This site asks a binder to cover an exposed hydrophobic stretch of helix while also accommodating the polar and charged side chains around it. The target is a terminase ATPase subunit N-terminal domain-containing protein from Pedobacter sp., and the design is a 63-residue minibinder that meets it with two helices.

Target sequence: MNTSKDKKLLAQELFIHGAHTRKSISEMVGVTEKTLRKWIEDGGWEKMKNLQGVTRSQLLQDSYAQLKAINEKIRSIGGVPTKELYDAKSIIGKEIERLSDHSIAVYIECFSEFTSWLLRHHPKETKLLGGLMLEFLEAKQAGAN

Starting binder: SEREEIEKAIEEGFREFREENAKFANAIDSGKVSMEDLIKMFDKMRRSFNNTLALLEERERLQ

Here is the predicted structure of the unmutated complex.
Amino acid sequence: MNTSKDKKLLAQELFIHGAHTRKSISEMVGVTEKTLRKWIEDGGWEKMKNLQGVTRSQLLQDSYAQLKAINEKIRSIGGVPTKELYDAKSIIGKEIERLSDHSIAVYIECFSEFTSWLLRHHPKETKLLGGLMLEFLEAKQAGAN
Amino acid sequence: SEREEIEKAIEEGFREFREENAKFANAIDSGKVSMEDLIKMFDKMRRSFNNTLALLEERERLQ
């Protein structure tokens, strides 16, 4: 990743398709946050990211509609699916799982990788992290009340 | 009721997470637990965290 052009392409992919903060992207690519902000604005990347989110939401709604139709078909034939209906249901269930709110799923995957690295290199700090995880759960519970 | 069952499961999730976090913190403080075992302990704590968070999300959907 040695040219400004290559850095810009990587930053664009990370911004539009990844679940990364602007600060994290600037650090991974090796540019200032000011440069990254200029790229985002000049390239319309926020609009592109928003269109990706709408597309994912649309696909998820379509997948739930397909699942409902499959379940209705299964009921209409006595409640025992054919192999084809069972396979279609399984494929759509996997698609729904993949398309579900990715912010929590992506957060869990990134959190797992980072915290494993943190434990190996900084065990005392990882002890503190455990306490912060409890505080986070308590905050979520209080906000849901 | 469904709401009551989820509230009970959330309480059990917090109890489990507090227990696993305390075990992990004690293991770190002792200095006598291998990195391999610390990783296993943290993995168990992380799964409890994830399960409890999922229950809190499910409760929000029932409102």

All structures and binding changes here are computational predictions, not observations. Each trial makes one edit to the baseline, meaning the best binder so far.

## Trial 1: position 17

With F to W at position 17, the binder is predicted to be inferior, and the baseline stays. On binder helix 1, F17 rests against target M133, L134 and L137. The tryptophan variant cannot be placed reliably, perhaps because its larger ring does not fit there.

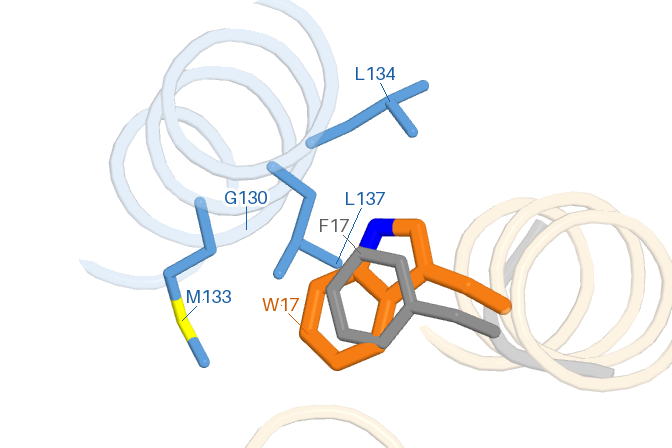
F to W at position 17, overlaid on the earlier pose, with the old side chain gray, the new one orange and target G130, M133, L134 and L137 blue. The close-ups each come from a single predicted structure, whose polar contacts are dashed; the text follows the consensus of the predictions, so the two can differ.

## Trial 2: position 54

For A to F at position 54, predicted affinity improves, and this variant becomes the baseline. A54, on binder helix 2, has no consistent contact with the target, whereas phenylalanine reaches target I104. The ring probably buries hydrophobic surface that a methyl group leaves uncovered.

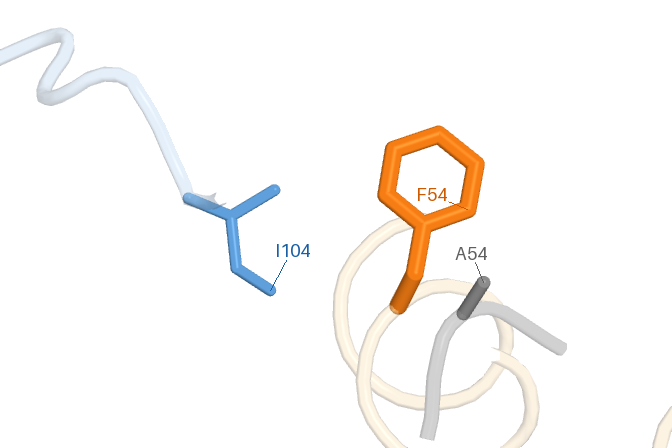
A to F at position 54, beside target I104.

## Trial 3: position 49

In the variant with F to R at position 49, the modelled interaction is greatly weakened, so F49 stays. This helix 2 ring sits among target F111, M133, F136 and L137. Arginine leaves no dependable pose, likely because burying a charge among nonpolar side chains is costly.

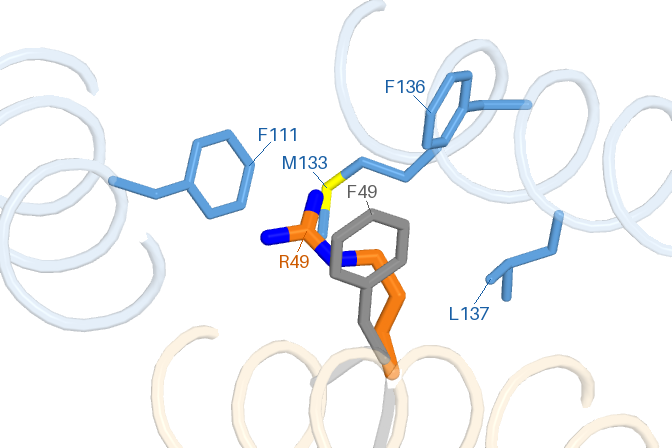
F to R at position 49, overlaid on the earlier pose with target F111, M133, F136 and L137.

## Trial 4: position 17

Introduced into the baseline, F to Y at position 17 produces a predicted gain in binding and is carried forward. Tyrosine keeps the contacts with target M133, L134 and L137 and adds a hydrogen bond to the backbone of G130, although binder M45 loses contact with M133. Unlike tryptophan, it seems to preserve the ring's fit while satisfying a backbone group that glycine leaves accessible.

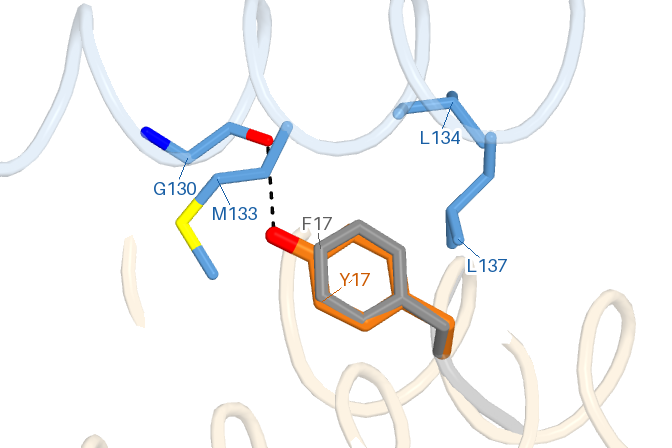
F to Y at position 17, with the old binder overlaid on the new pose near target G130, M133, L134 and L137.

## Trial 5: position 56

With L to Q at position 56, the binder is expected to be far inferior, and the edit is dropped. L56, late in helix 2, lies against target Q141, and the variant has no reliable pose. Although Q141 is polar, its methylene groups may be better served by a nonpolar neighbor than by another amide.

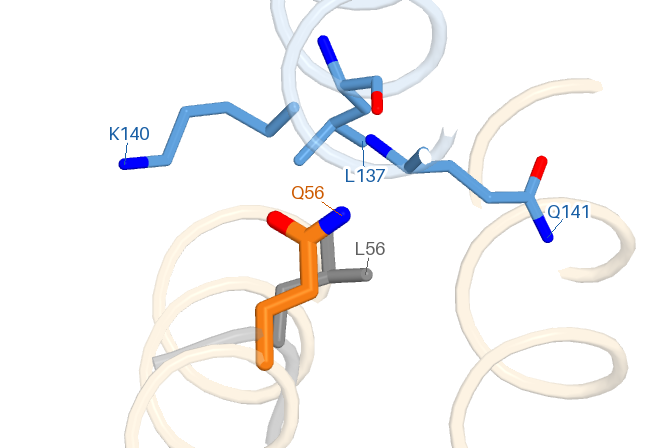
L to Q at position 56, overlaid on the earlier pose with target L137, K140 and Q141.

## Trial 6: position 21

For N to K at position 21, computed affinity declines sharply, so N21 remains. This helix 1 residue sits against target G130, where the lack of a side chain permits a close approach. The lysine variant cannot be positioned with confidence. Crowding could be responsible, as could repulsion from nearby target K127.

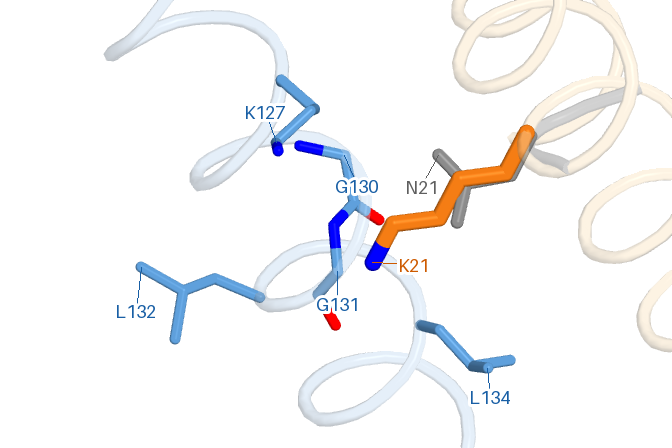
N to K at position 21, overlaid on the earlier pose with target K127, G130, G131, L132 and L134.

## Trial 7: position 46

With R to H at position 46, the predicted interaction is weakened, and arginine is kept. From helix 2, R46 touches target F111 and S112 and hydrogen bonds to T115 and S116. Histidine retains all but the S116 bond, and binder L53 gains contact with target I104. The shorter, mostly neutral ring may serve this hydroxyl-rich patch less well.

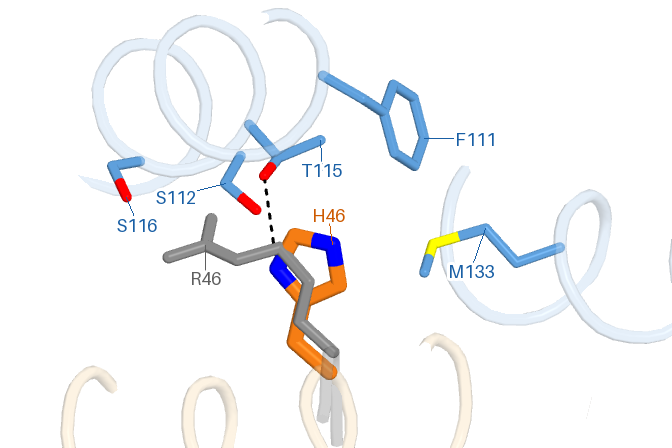
R to H at position 46, with target F111, S112, T115, S116 and M133.

## Trial 8: position 18

Made in the baseline, R to E at position 18 produces a large predicted loss in binding and is discarded. R18, on helix 1, lies across target L134 and forms a salt bridge with E138. The variant has no trustworthy pose, plausibly because reversing the charge turns attraction into repulsion.

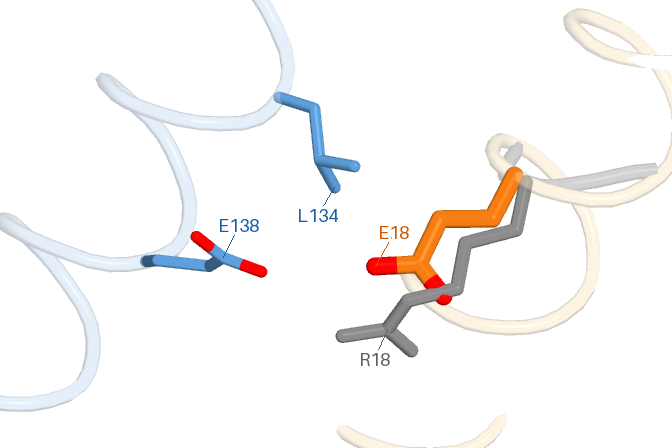
R to E at position 18, overlaid on the earlier pose with target L134 and E138.

## Trial 9: position 18

With R to M at position 18, the binder is again predicted to be far inferior, so R18 stays. Methionine could in principle cover target L134, but it cannot pair with E138, and no reliable pose emerges. Since a neutral replacement also fares badly, the salt bridge itself appears to matter.

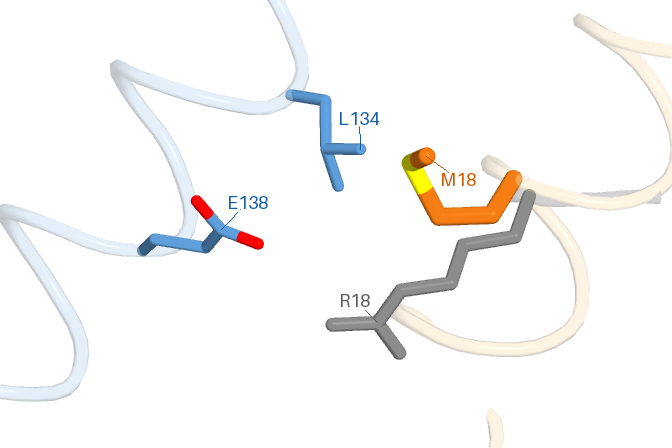
R to M at position 18, overlaid on the earlier pose with target L134 and E138.

## Trial 10: position 28

For I to V at position 28, predicted affinity holds about steady, and the baseline keeps isoleucine. Either residue on helix 1 meets target P123 and K127, and in the variant binder F24 also touches K127. The extra carbon of isoleucine seems to contribute little.

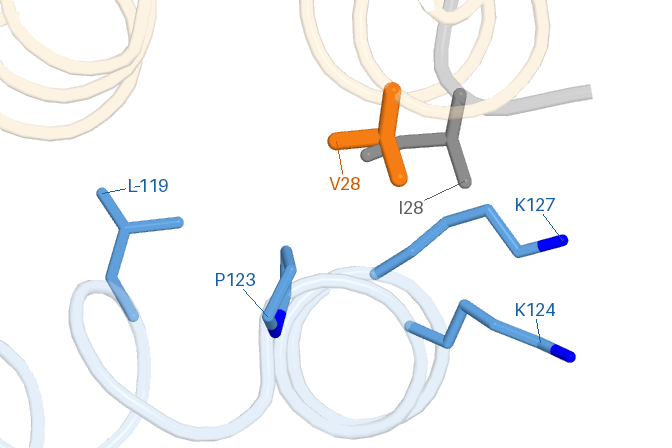
I to V at position 28, with target L119, P123, K124 and K127.

## Trial 11: position 46

In the variant with R to Q at position 46, the computed interaction is weakened, and the edit is set aside. Glutamine still touches target S112 and hydrogen bonds to T115, but gives up the F111 contact and the S116 bond. Binder L53 again picks up target I104. As with histidine, a polar group apparently cannot fully replace arginine's reach or charge.

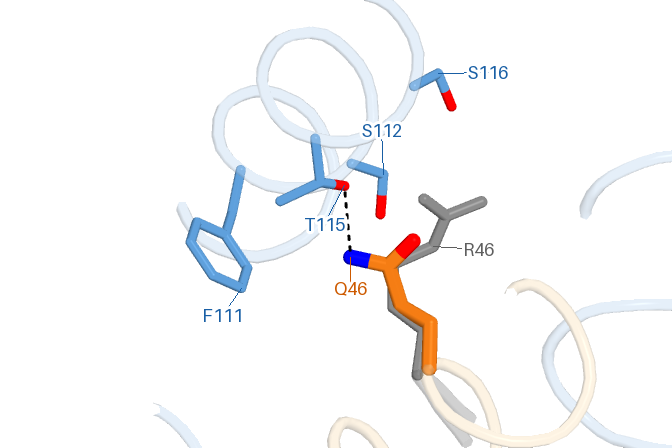
R to Q at position 46, with target F111, S112, T115 and S116.

## Trial 12: position 39

Introduced into the baseline, I to L at position 39 produces a gain in modelled binding and is adopted. On helix 2, isoleucine touches only target L119, while leucine also meets S116 and R120. Moving the branch farther from the backbone may give a better fit, and leucine generally favors helices.

Other contacts shift too, so the cause may not be purely local. Binder F42 gains target M133, and binder N50 leaves target I108 to touch and hydrogen bond with Y107. Binder R47 loses target M28, and binder E57 loses its salt bridge to target K140.

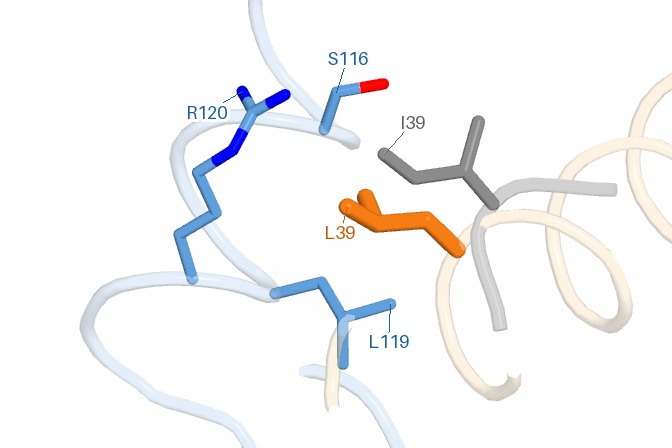
I to L at position 39, with target S116, L119 and R120.

## Trial 13: position 59

With R to T at position 59, the binder is expected to be much poorer, so R59 is retained. Near the end of helix 2, this arginine hydrogen bonds to the backbone of target Q141. Threonine is probably too short to span that gap, and the variant's placement is uncertain.

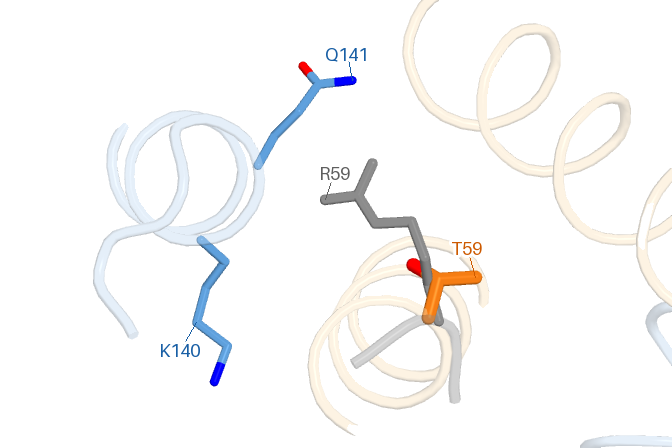
R to T at position 59, overlaid on the earlier pose with target K140 and Q141.

## Trial 14: position 46

For R to A at position 46, predicted affinity declines steeply, and the baseline stands. R46 now lies against target F111 and S112 and hydrogen bonds to S112 and T115, whereas alanine only grazes F111. Binder L39, F42 and F49 also lose target R120, M133 and F111, respectively, although binder Y17 regains a contact with L137. Histidine and glutamine keep the T115 bond, which may explain their milder losses.

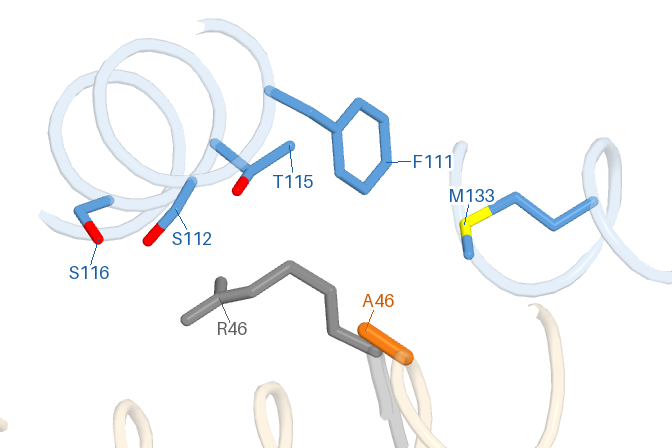
R to A at position 46, with target F111, S112, T115, S116 and M133.

## Trial 15: position 14

With F to I at position 14, the modelled interaction is roughly preserved, and the baseline keeps F14. This helix 1 ring covers target L134, L137, E138 and Q141, while isoleucine reaches only L137 and Q141. Added contacts may compensate: binder I10, Y17 and L56 meet target Q141, L137 and K140, respectively.

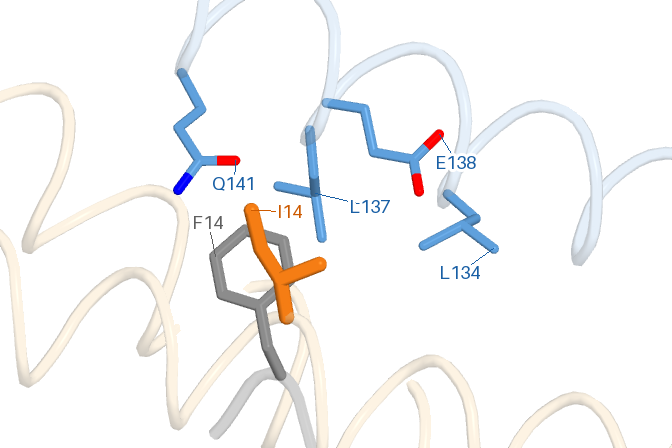
F to I at position 14, with target L134, L137, E138 and Q141.

## Trial 16: position 17

Applied to the baseline, Y to N at position 17 produces a large loss in predicted binding and is not kept. Y17 hydrogen bonds to the target backbone at G130 and rests on M133 and L134, but asparagine merely brushes L134 and L137. Binder F14, N21 and N50 also lose their packing against target L134, G130 and Y107, respectively. A polar group here seems useful only with a ring to position it and fill the space.

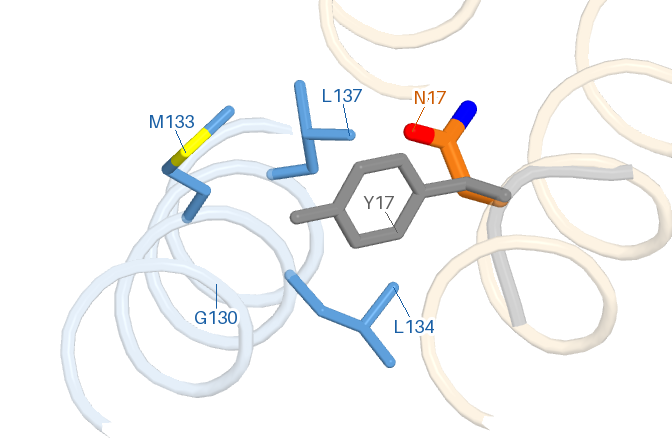
Y to N at position 17, with target G130, M133, L134 and L137.

## The resulting design and what the target wants

The best design is the one from trial 12, combining A to F at position 54, F to Y at position 17 and I to L at position 39. It is predicted to bind far better than the starting binder, with a confidently modelled interface.

Final binder: SEREEIEKAIEEGFREYREENAKFANAIDSGKVSMEDLLKMFDKMRRSFNNTLFLLEERERLQ

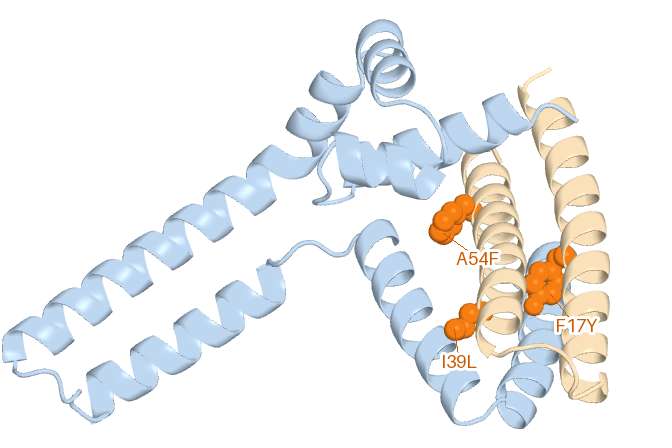
The final complex, with the target pale blue, the binder pale orange and the side chains that differ from the start as orange spheres.

The predictions favor well-fitted aromatic rings over the target's hydrophobic surface. Binder F49 covers target F111, M133, F136 and L137, while binder F54 reaches target L10, I104, Y107 and I108 in the final model. Position 17 does best with tyrosine, which combines packing with a bond to the target backbone. Leucine is preferred at positions 39 and 56, and smaller hydrophobic residues are tolerated at 14 and 28.

Around this core, the predictions favor arginine at position 18 for target E138, at 46 for the hydroxyl-rich patch around target T115, and at 59 for the backbone of target Q141. They argue against shortening or neutralizing these arginines, placing a charge at 49 or an amide at 56, putting lysine at 21, and making the residue at 17 either as bulky as tryptophan or as small as asparagine.